The target was a YdhG-like domain-containing protein. Its binding site joined several helices and their neighbouring loops to the loop at the end of the chain, and the binder was an antibody Fv.

Target sequence: MDEQIQGVFDQFPKSVKEHLLQVRTLIFSVAEEHQLGSVEETLKWGQPSYMVKTGSTVRLGFDANDPQTYCVYFHCQTTLVETFRELYGDEMEYQGNRAIVFRIDKPLAEPQLRHCLYLALNYHKLKHLPLLGA

Starting binder: VH: QVQLVQSGAEVKKPGASVKVSCKAFGYTFTKYFIHWVRQAPGQGLEWVGWIFPKSGITNYAQKFQGRVTMTRDTSISTAYMELSRLRSDDTAVYYCARMFFPTRSLDIWGQGTMVTVSS VL: DIQMTQSPSSVSASVGDRVTIACRASESVVTVLNWYQQRPGKAPQLLIYAAGSLQSGVPSRFSGSGSGTDFTLTINSLQPEDFATYYCQQHLFGTSTFGGGTKLEIK

Here is the predicted structure of the unmutated complex.
Amino acid sequence: MDEQIQGVFDQFPKSVKEHLLQVRTLIFSVAEEHQLGSVEETLKWGQPSYMVKTGSTVRLGFDANDPQTYCVYFHCQTTLVETFRELYGDEMEYQGNRAIVFRIDKPLAEPQLRHCLYLALNYHKLKHLPLLGA
Amino acid sequence: QVQLVQSGAEVKKPGASVKVSCKAFGYTFTKYFIHWVRQAPGQGLEWVGWIFPKSGITNYAQKFQGRVTMTRDTSISTAYMELSRLRSDDTAVYYCARMFFPTRSLDIWGQGTMVTVSS
Amino acid sequence: DIQMTQSPSSVSASVGDRVTIACRASESVVTVLNWYQQRPGKAPQLLIYAAGSLQSGVPSRFSGSGSGTDFTLTINSLQPEDFATYYCQQHLFGTSTFGGGTKLEIK
Repeated sequence: MDEQIQGVFDQFPKSVKEHLLQVRTLIFSVAEEHQLGSVEETLKWGQPSYMVKTGSTVRLGFDANDPQTYCVYFHCQTTLVETFRELYGDEMEYQGNRAIVFRIDKPLAEPQLRHCLYLALNYHKLKHLPLLGA
Repeated sequence: QVQLVQSGAEVKKPGASVKVSCKAFGYTFTKYFIHWVRQAPGQGLEWVGWIFPKSGITNYAQKFQGRVTMTRDTSISTAYMELSRLRSDDTAVYYCARMFFPTRSLDIWGQGTMVTVSS
Repeated sequence: DIQMTQSPSSVSASVGDRVTIACRASESVVTVLNWYQQRPGKAPQLLIYAAGSLQSGVPSRFSGSGSGTDFTLTINSLQPEDFATYYCQQHLFGTSTFGGGTKLEIK
């Protein structure tokens, strides 16, 4: 991990950092499992940002005004979050068309999140399909 | 108990249509995809398509485009598959199956509906 | 479309044997690969999802492995009730494809 990126993770509250590092691991795992090539890890608006050639950017963060949660962000102009809401409904929490919201006091919904990350990292291959091909 | 119950066997002549029903019990019908899979006598499984009951959105195998229509009635938790312009090689058992979409696996299957197409 | 090739098409084995069934995808399906058992005259039943995860209620003598294009289903200590046809299935990019099946016959 780049020192600049590590620095951003080190500034998260401890429990938020631990959960967001889990999400980071899932991003790389999904990219490897689907042979999507190199994951570009950068900062966008001060947030860890992840991109592969076939997908839309995924960003990690939290809202300091809601310290019991952390977020996985998606490009708001995609159909990603609206598709997640259609498929999963109240099994997850969302923010507008831009985020899935997780609570630090609950286990990560890993099967659901893996599926959502798969859709995001393949977005350009899937965007023409009904429900992104779910 | 979670289960899918299908309509009874059908005998049809070439050129006719058939509509098979699949009623869901024991779970929230609108939360899971319903797939249709057929099996000709002595043959393997062949995917026909899926419907998402909440929206009614469908996706069909290219082989069946233009001949298959999948619908549902959410008020009675029932999915339907209609196949038109039947031919003898459409003779098969037609299954509906529920997809658990995080893993995209077909975890619950109906008992099957035999459709026989003969002159 | 992703094509799924199963081998062998049939196998004869005795109770207590170890049987391995192969499934090959024409392009990577990663771990989006499921295995089904179909007993004569019955609907298929899910055995293995995500290449290697056992469905609830499936005996531990069943196991799956593989990723990418090459997958295996293994039955350790074959039992009489394992006489069936086994199918692999992928669902990547909005469509499903099944393997041609492997018929397991008990000697």

Every structure and outcome here reflects a computed view of the interface rather than an experiment. Binder residues are marked VH or VL and numbered sequentially along each chain, while unmarked residues belong to the target. At the outset, VH covered Glu86 to Tyr88, Pro130 and Leu131, and VL met Glu33 to Gln35, Tyr118, Lys125, Leu126 and Gly133. Each design was made from the best so far, called the template.

## Design 1: VL Val30Gly

VL Val30, in CDR-L1, rested against Glu33 and His34. Given Val30Gly, the binder was predicted to bind better, and it became the template. Glycine only grazed those residues, but VL Thr31 reached Glu33 and VL His91 hydrogen-bonded to the Ala134 backbone. Removing the side chain may have let VL settle more comfortably.

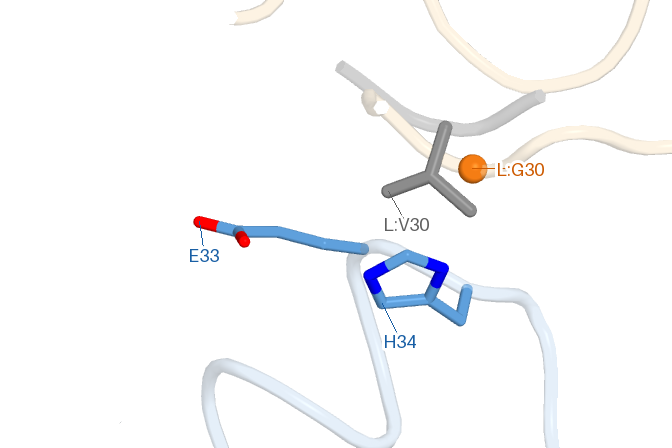
VL Val30Gly beside Glu33 and His34, with the old side chain gray, the new residue orange and target residues blue. Throughout, dashed lines are the polar contacts of just the one model drawn; the discussion ignores those that don't recur across predictions.

## Design 2: VL Gly30Ser

VL Gly30Ser put a small polar side chain where glycine had skimmed Glu33 and His34. It appeared to leave predicted affinity lower, so glycine stayed. Serine lay against His34 and hydrogen-bonded to it and to the Glu33 backbone. These bonds perhaps failed to repay the loss of glycine's compactness or flexibility.

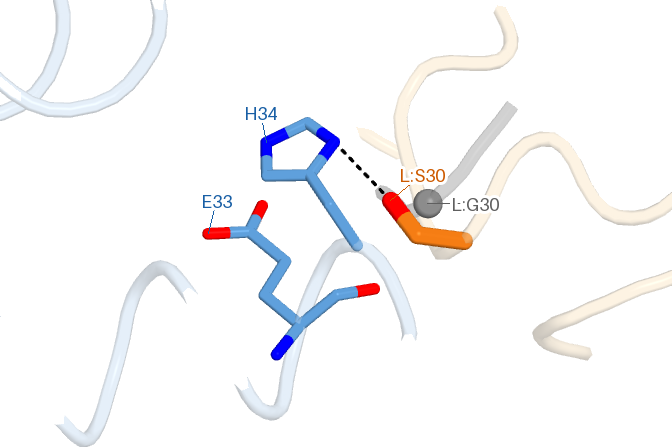
VL Gly30Ser beside Glu33 and His34.

## Design 3: VH Phe100Val

VH Phe100, in CDR-H3, had no lasting contact with the target. With Phe100Val, computed binding came out stronger than the template's, and the mutation was kept. Valine made no lasting contact either, suggesting an indirect effect through loop shape. VH Phe101 gained His115 and Ala134, and VH Lys54 traded a hydrogen bond to the Glu86 backbone for a salt bridge with that residue, although VH Phe52 lost its packing on Glu86 and Leu87.

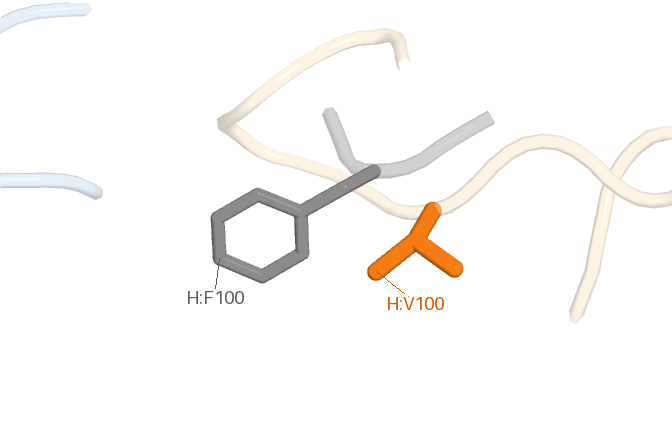
VH Phe100Val, with no target residue near enough to be drawn.

## Design 4: VH Lys54Arg and Pro102Asn

VH Lys54, in CDR-H2, paired with Glu86, while VH Pro102, in CDR-H3, sat against Tyr88, Pro111, Gln112 and His115. Given Lys54Arg and Pro102Asn, the binder was expected to bind worse, and neither was retained. Arginine hydrogen-bonded to the Glu86 backbone in place of the salt bridge, and asparagine merely brushed Tyr88 and Pro111. Either the lost charge pair or the lost packing could have been responsible.

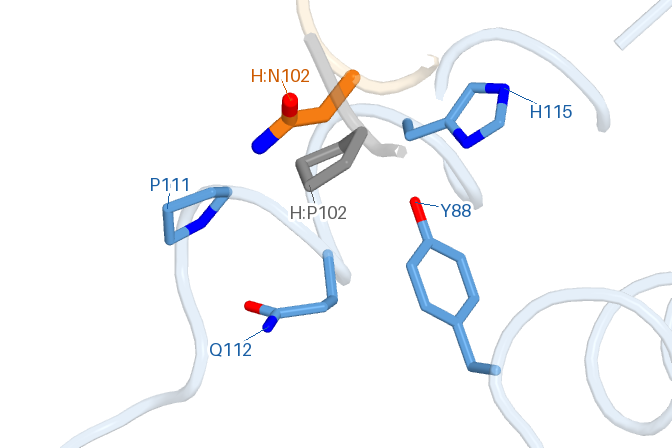
VH Pro102Asn with Tyr88, Pro111, Gln112 and His115.

## Design 5: VL Gly30Glu

VL Gly30Glu introduced an acid where glycine lightly touched Glu33 and His34. This seemed to leave modelled affinity far lower, and the template stood. Glutamate packed against both, hydrogen-bonded to His34 and formed a salt bridge with Arg114. However, VL Ser28 lost its contacts with Glu33 and Gln35, and VL Leu92 lost Tyr118, suggesting that the added bulk displaced its neighbours.

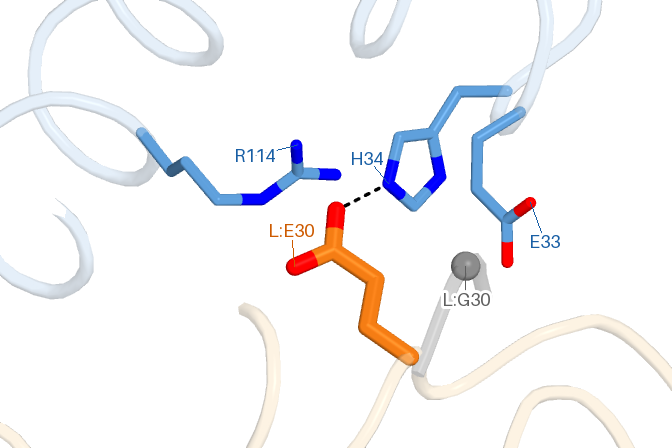
VL Gly30Glu with Glu33, His34 and Arg114.

## Design 6: VL Gly30His

VL Gly30His placed a ring at the same position, next to Glu33 and His34. Predicted binding came out much weaker than the template's, and the mutation was dropped. Histidine lay against both residues and hydrogen-bonded to Glu33, but VL Ser28 again lost its hold on Glu33 and Gln35. Similar losses from such different side chains pointed to crowding more than charge.

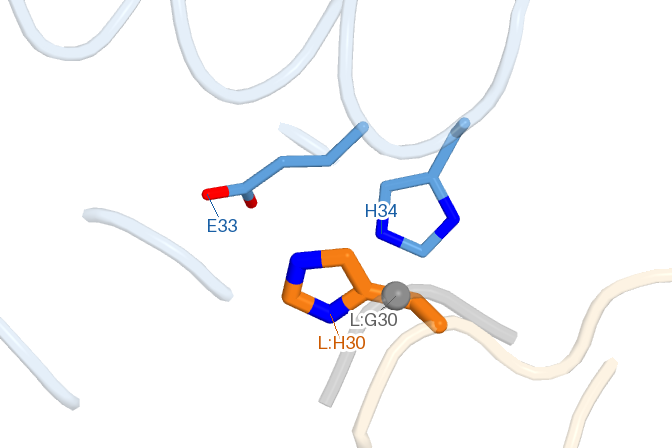
VL Gly30His beside Glu33 and His34.

## Design 7: VH Asn59Met

VH Asn59, in CDR-H2, leaned on Pro130. Once given Asn59Met, the binder was predicted to bind better, and this design became the template. Methionine kept the Pro130 contact, and its nonpolar chain plausibly suited the proline ring better than an amide did. Elsewhere, VH Phe101 gained Leu87, VH Pro102 lost Tyr88, and the VL His91 hydrogen bond moved from the backbone of Ala134 to that of Gly133.

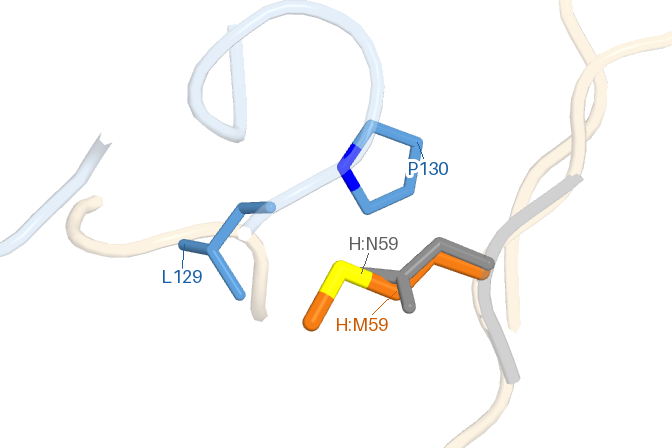
VH Asn59Met beside Leu129 and Pro130.

## Design 8: VL Ser28Asp

VL Ser28, in CDR-L1, hydrogen-bonded to the Glu33 backbone and touched His34 and Gln35. Ser28Asp appeared to lower computed affinity and was set aside. Aspartate engaged only Gln35, through packing and a hydrogen bond, and VL Leu92 lost His34, though VL Thr31 gained a bond to Glu33. A carboxylate cannot donate a hydrogen bond as a hydroxyl can, which may explain the lost backbone anchor.

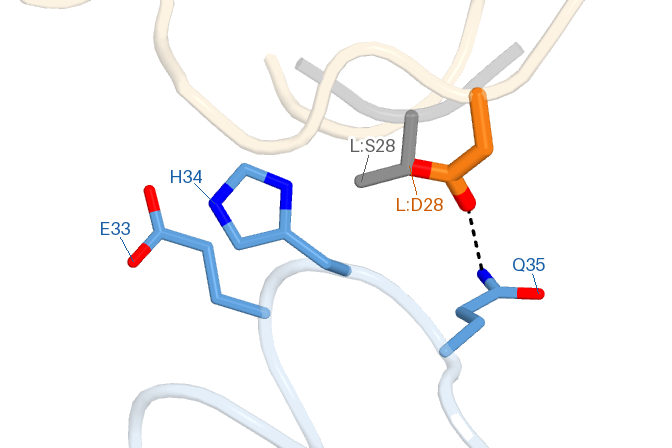
VL Ser28Asp with Glu33, His34 and Gln35.

## Design 9: VL Gly94Tyr

VL Gly94, in CDR-L3, made only glancing contact with Leu129 and Gly133. With Gly94Tyr, modelled binding came out far weaker, so the template was unchanged. Tyrosine packed against both residues, and VL His91 gained a bond to the Ala134 backbone. These contacts did not explain the decline, though the loop may have needed glycine's small size or backbone freedom.

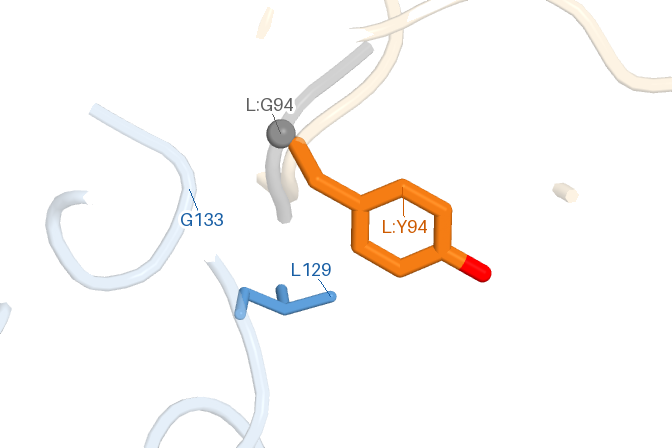
VL Gly94Tyr beside Leu129 and Gly133.

## Design 10: VL Gly94Leu

VL Gly94Leu put an aliphatic side chain on the same glycine position near Leu129 and Gly133. So altered, the binder was expected to bind much worse, and glycine was retained. Leucine contacted both and made a backbone hydrogen bond with Gly133. Surrounding contacts shifted in both directions, with VH Arg104 gaining bonds to His115 and Ala134 and VL His91 losing its bond to Gly133. Accommodating a side chain may again have strained the loop.

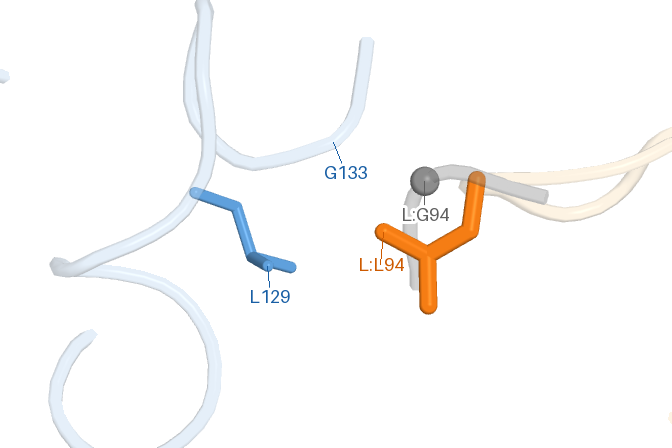
VL Gly94Leu beside Leu129 and Gly133.

## Design 11: VL Gly30Arg

VL Gly30Arg set a long, positive side chain where glycine brushed Glu33 and His34. It seemed to leave predicted affinity far lower and was discarded. Arginine packed against His34, while VL Ser28 lost that contact and VH Phe101 and VH Pro102 lost Leu87 and Gln112, respectively. Both charges had now fared poorly here, consistent with a shortage of room.

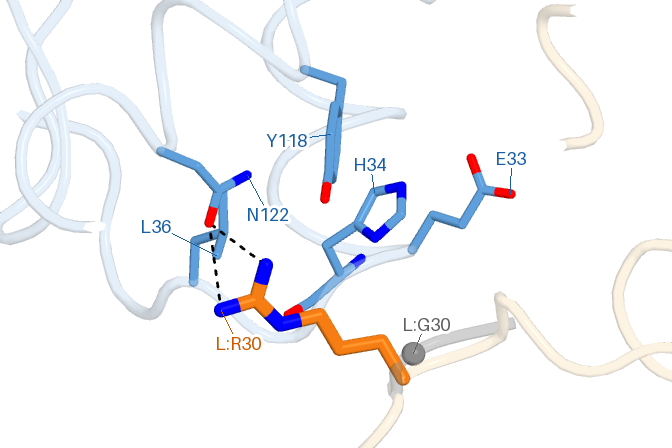
VL Gly30Arg with Glu33, His34, Leu36, Tyr118 and Asn122, the old binder superimposed on the new pose.

## Design 12: VL Leu92Ile

VL Leu92, in CDR-L3, lay against His34 and Tyr118. With Leu92Ile, computed binding came out about equal to that of the template, which was kept. Isoleucine held Tyr118 but not His34, and VH Trp50 gained Gly133. Either hydrophobic isomer apparently served against the tyrosine ring.

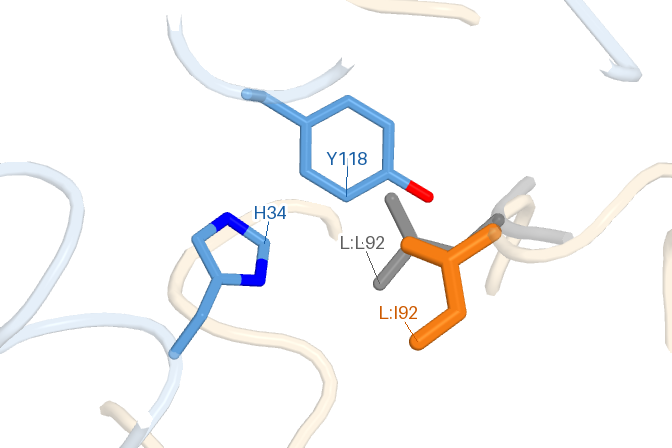
VL Leu92Ile with His34 and Tyr118.

## Design 13: VH Phe52Asn and Arg104Thr

VH Phe52, in CDR-H2, covered Glu86 and Leu131, and VH Arg104, in CDR-H3, touched His115. Given Phe52Asn and Arg104Thr, the binder was predicted to bind worse, so neither went forward. Asparagine and VH Ser55 hydrogen-bonded to Glu86, but threonine found no steady partner and the VH Lys54 salt bridge disappeared. The smaller side chains probably sacrificed useful packing, although their separate effects could not be told apart.

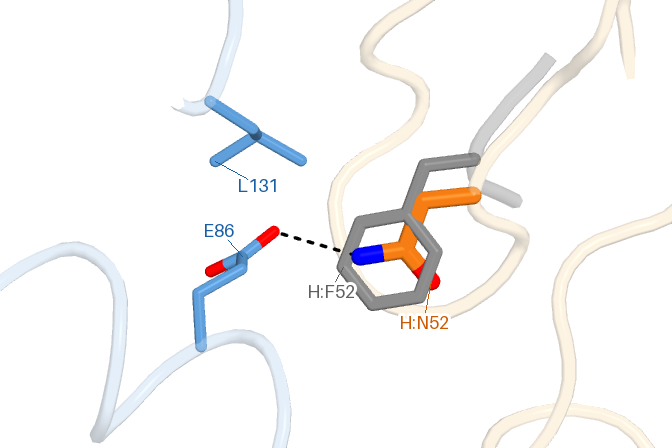
VH Phe52Asn with Glu86 and Leu131.

## Design 14: VL Gly94Glu

VL Gly94Glu added a charge where glycine just reached Leu129 and Gly133. It appeared to leave modelled affinity lower, though less severely than tyrosine or leucine had, and the template stood. Glutamate touched Leu129 and formed a backbone hydrogen bond with Gly133, while VL Phe93 lost Lys125 and VH Pro102 lost His115. A preference for glycine itself remained the simplest reading.

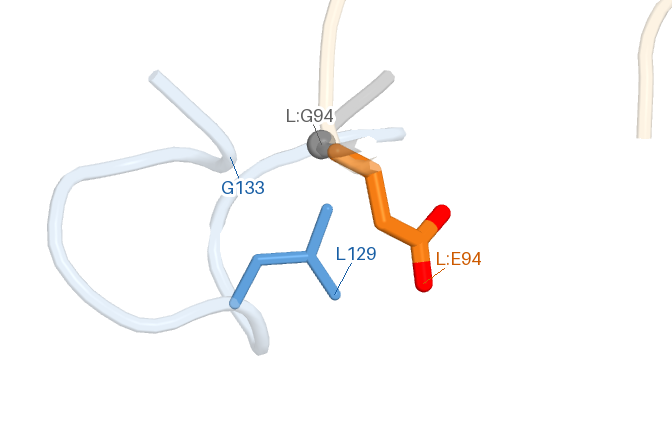
VL Gly94Glu beside Leu129 and Gly133.

## Design 15: VH Ile57Lys and Phe101Ile

VH Ile57, in CDR-H2, rested on Pro130 and Leu131, and VH Phe101, in CDR-H3, on Leu87, Tyr88, His115 and Ala134. With Ile57Lys and Phe101Ile, predicted binding came out stronger than the template's, and both were kept. The new lysine retained Leu131 and took over the Glu86 salt bridge from VH Lys54, while the new isoleucine held Leu87, Tyr88 and His115. VH Ser55 also bonded to Glu86, and VH Trp50 gained Leu131 and Gly133. A richer polar network or a closer fit may have helped, but neither mutation was tested alone.

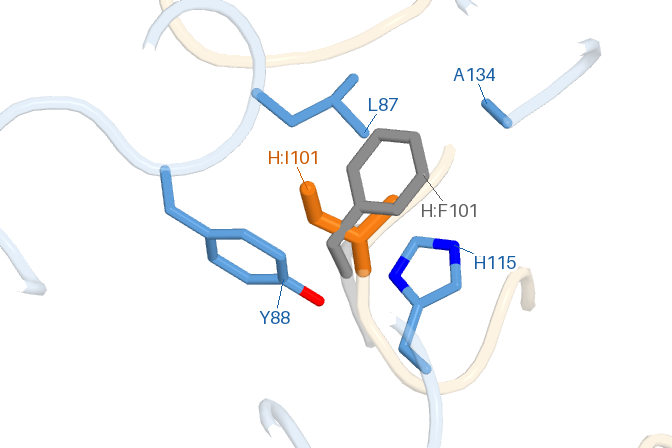
VH Phe101Ile with Leu87, Tyr88, His115 and Ala134.

## The resulting interface

Design 15 was the best overall, carrying VL Val30Gly with VH Ile57Lys, Asn59Met, Phe100Val and Phe101Ile. It was predicted to bind far better than the starting binder, and its interface was modelled with confidence.

Final binder: VH: QVQLVQSGAEVKKPGASVKVSCKAFGYTFTKYFIHWVRQAPGQGLEWVGWIFPKSGKTMYAQKFQGRVTMTRDTSISTAYMELSRLRSDDTAVYYCARMVIPTRSLDIWGQGTMVTVSS VL: DIQMTQSPSSVSASVGDRVTIACRASESVGTVLNWYQQRPGKAPQLLIYAAGSLQSGVPSRFSGSGSGTDFTLTINSLQPEDFATYYCQQHLFGTSTFGGGTKLEIK

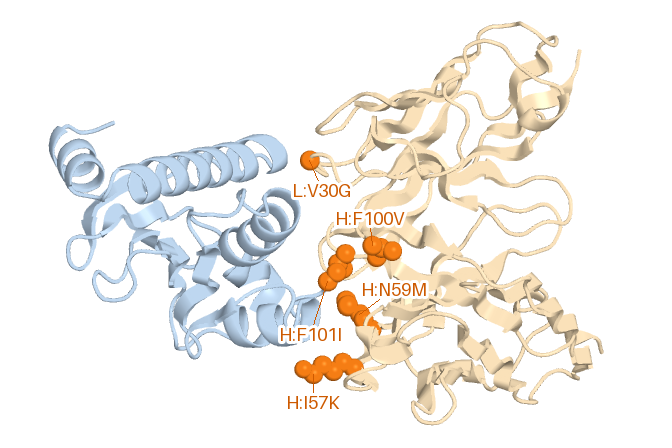
The final complex, with the target pale blue, the binder pale orange and side chains that differ from the start shown as orange spheres.

The predictions favoured a largely nonpolar centre. VH Phe33, Trp50, Phe52 and Met59 covered the target's terminal loop, VH Ile101 and Pro102 met the helical surface around Leu87, Tyr88 and His115, and VL Leu92 and Phe93 lay along the stretch from Tyr118 to Leu126. Around this centre they favoured basic or hydroxyl-bearing partners for acidic residues: VH Lys54, Ser55 and Lys57 for Glu86, VH Lys31 for Glu91, and VL Ser28 and Thr31 for Glu33.

They disfavoured aspartate at VL 28, as well as the paired mutations that put small polar residues at VH 102 or at VH 52 and 104. Most clearly, they favoured glycine at VL 30 and VL 94, where every side chain tried gave weaker predicted binding, even when it made additional contacts of its own.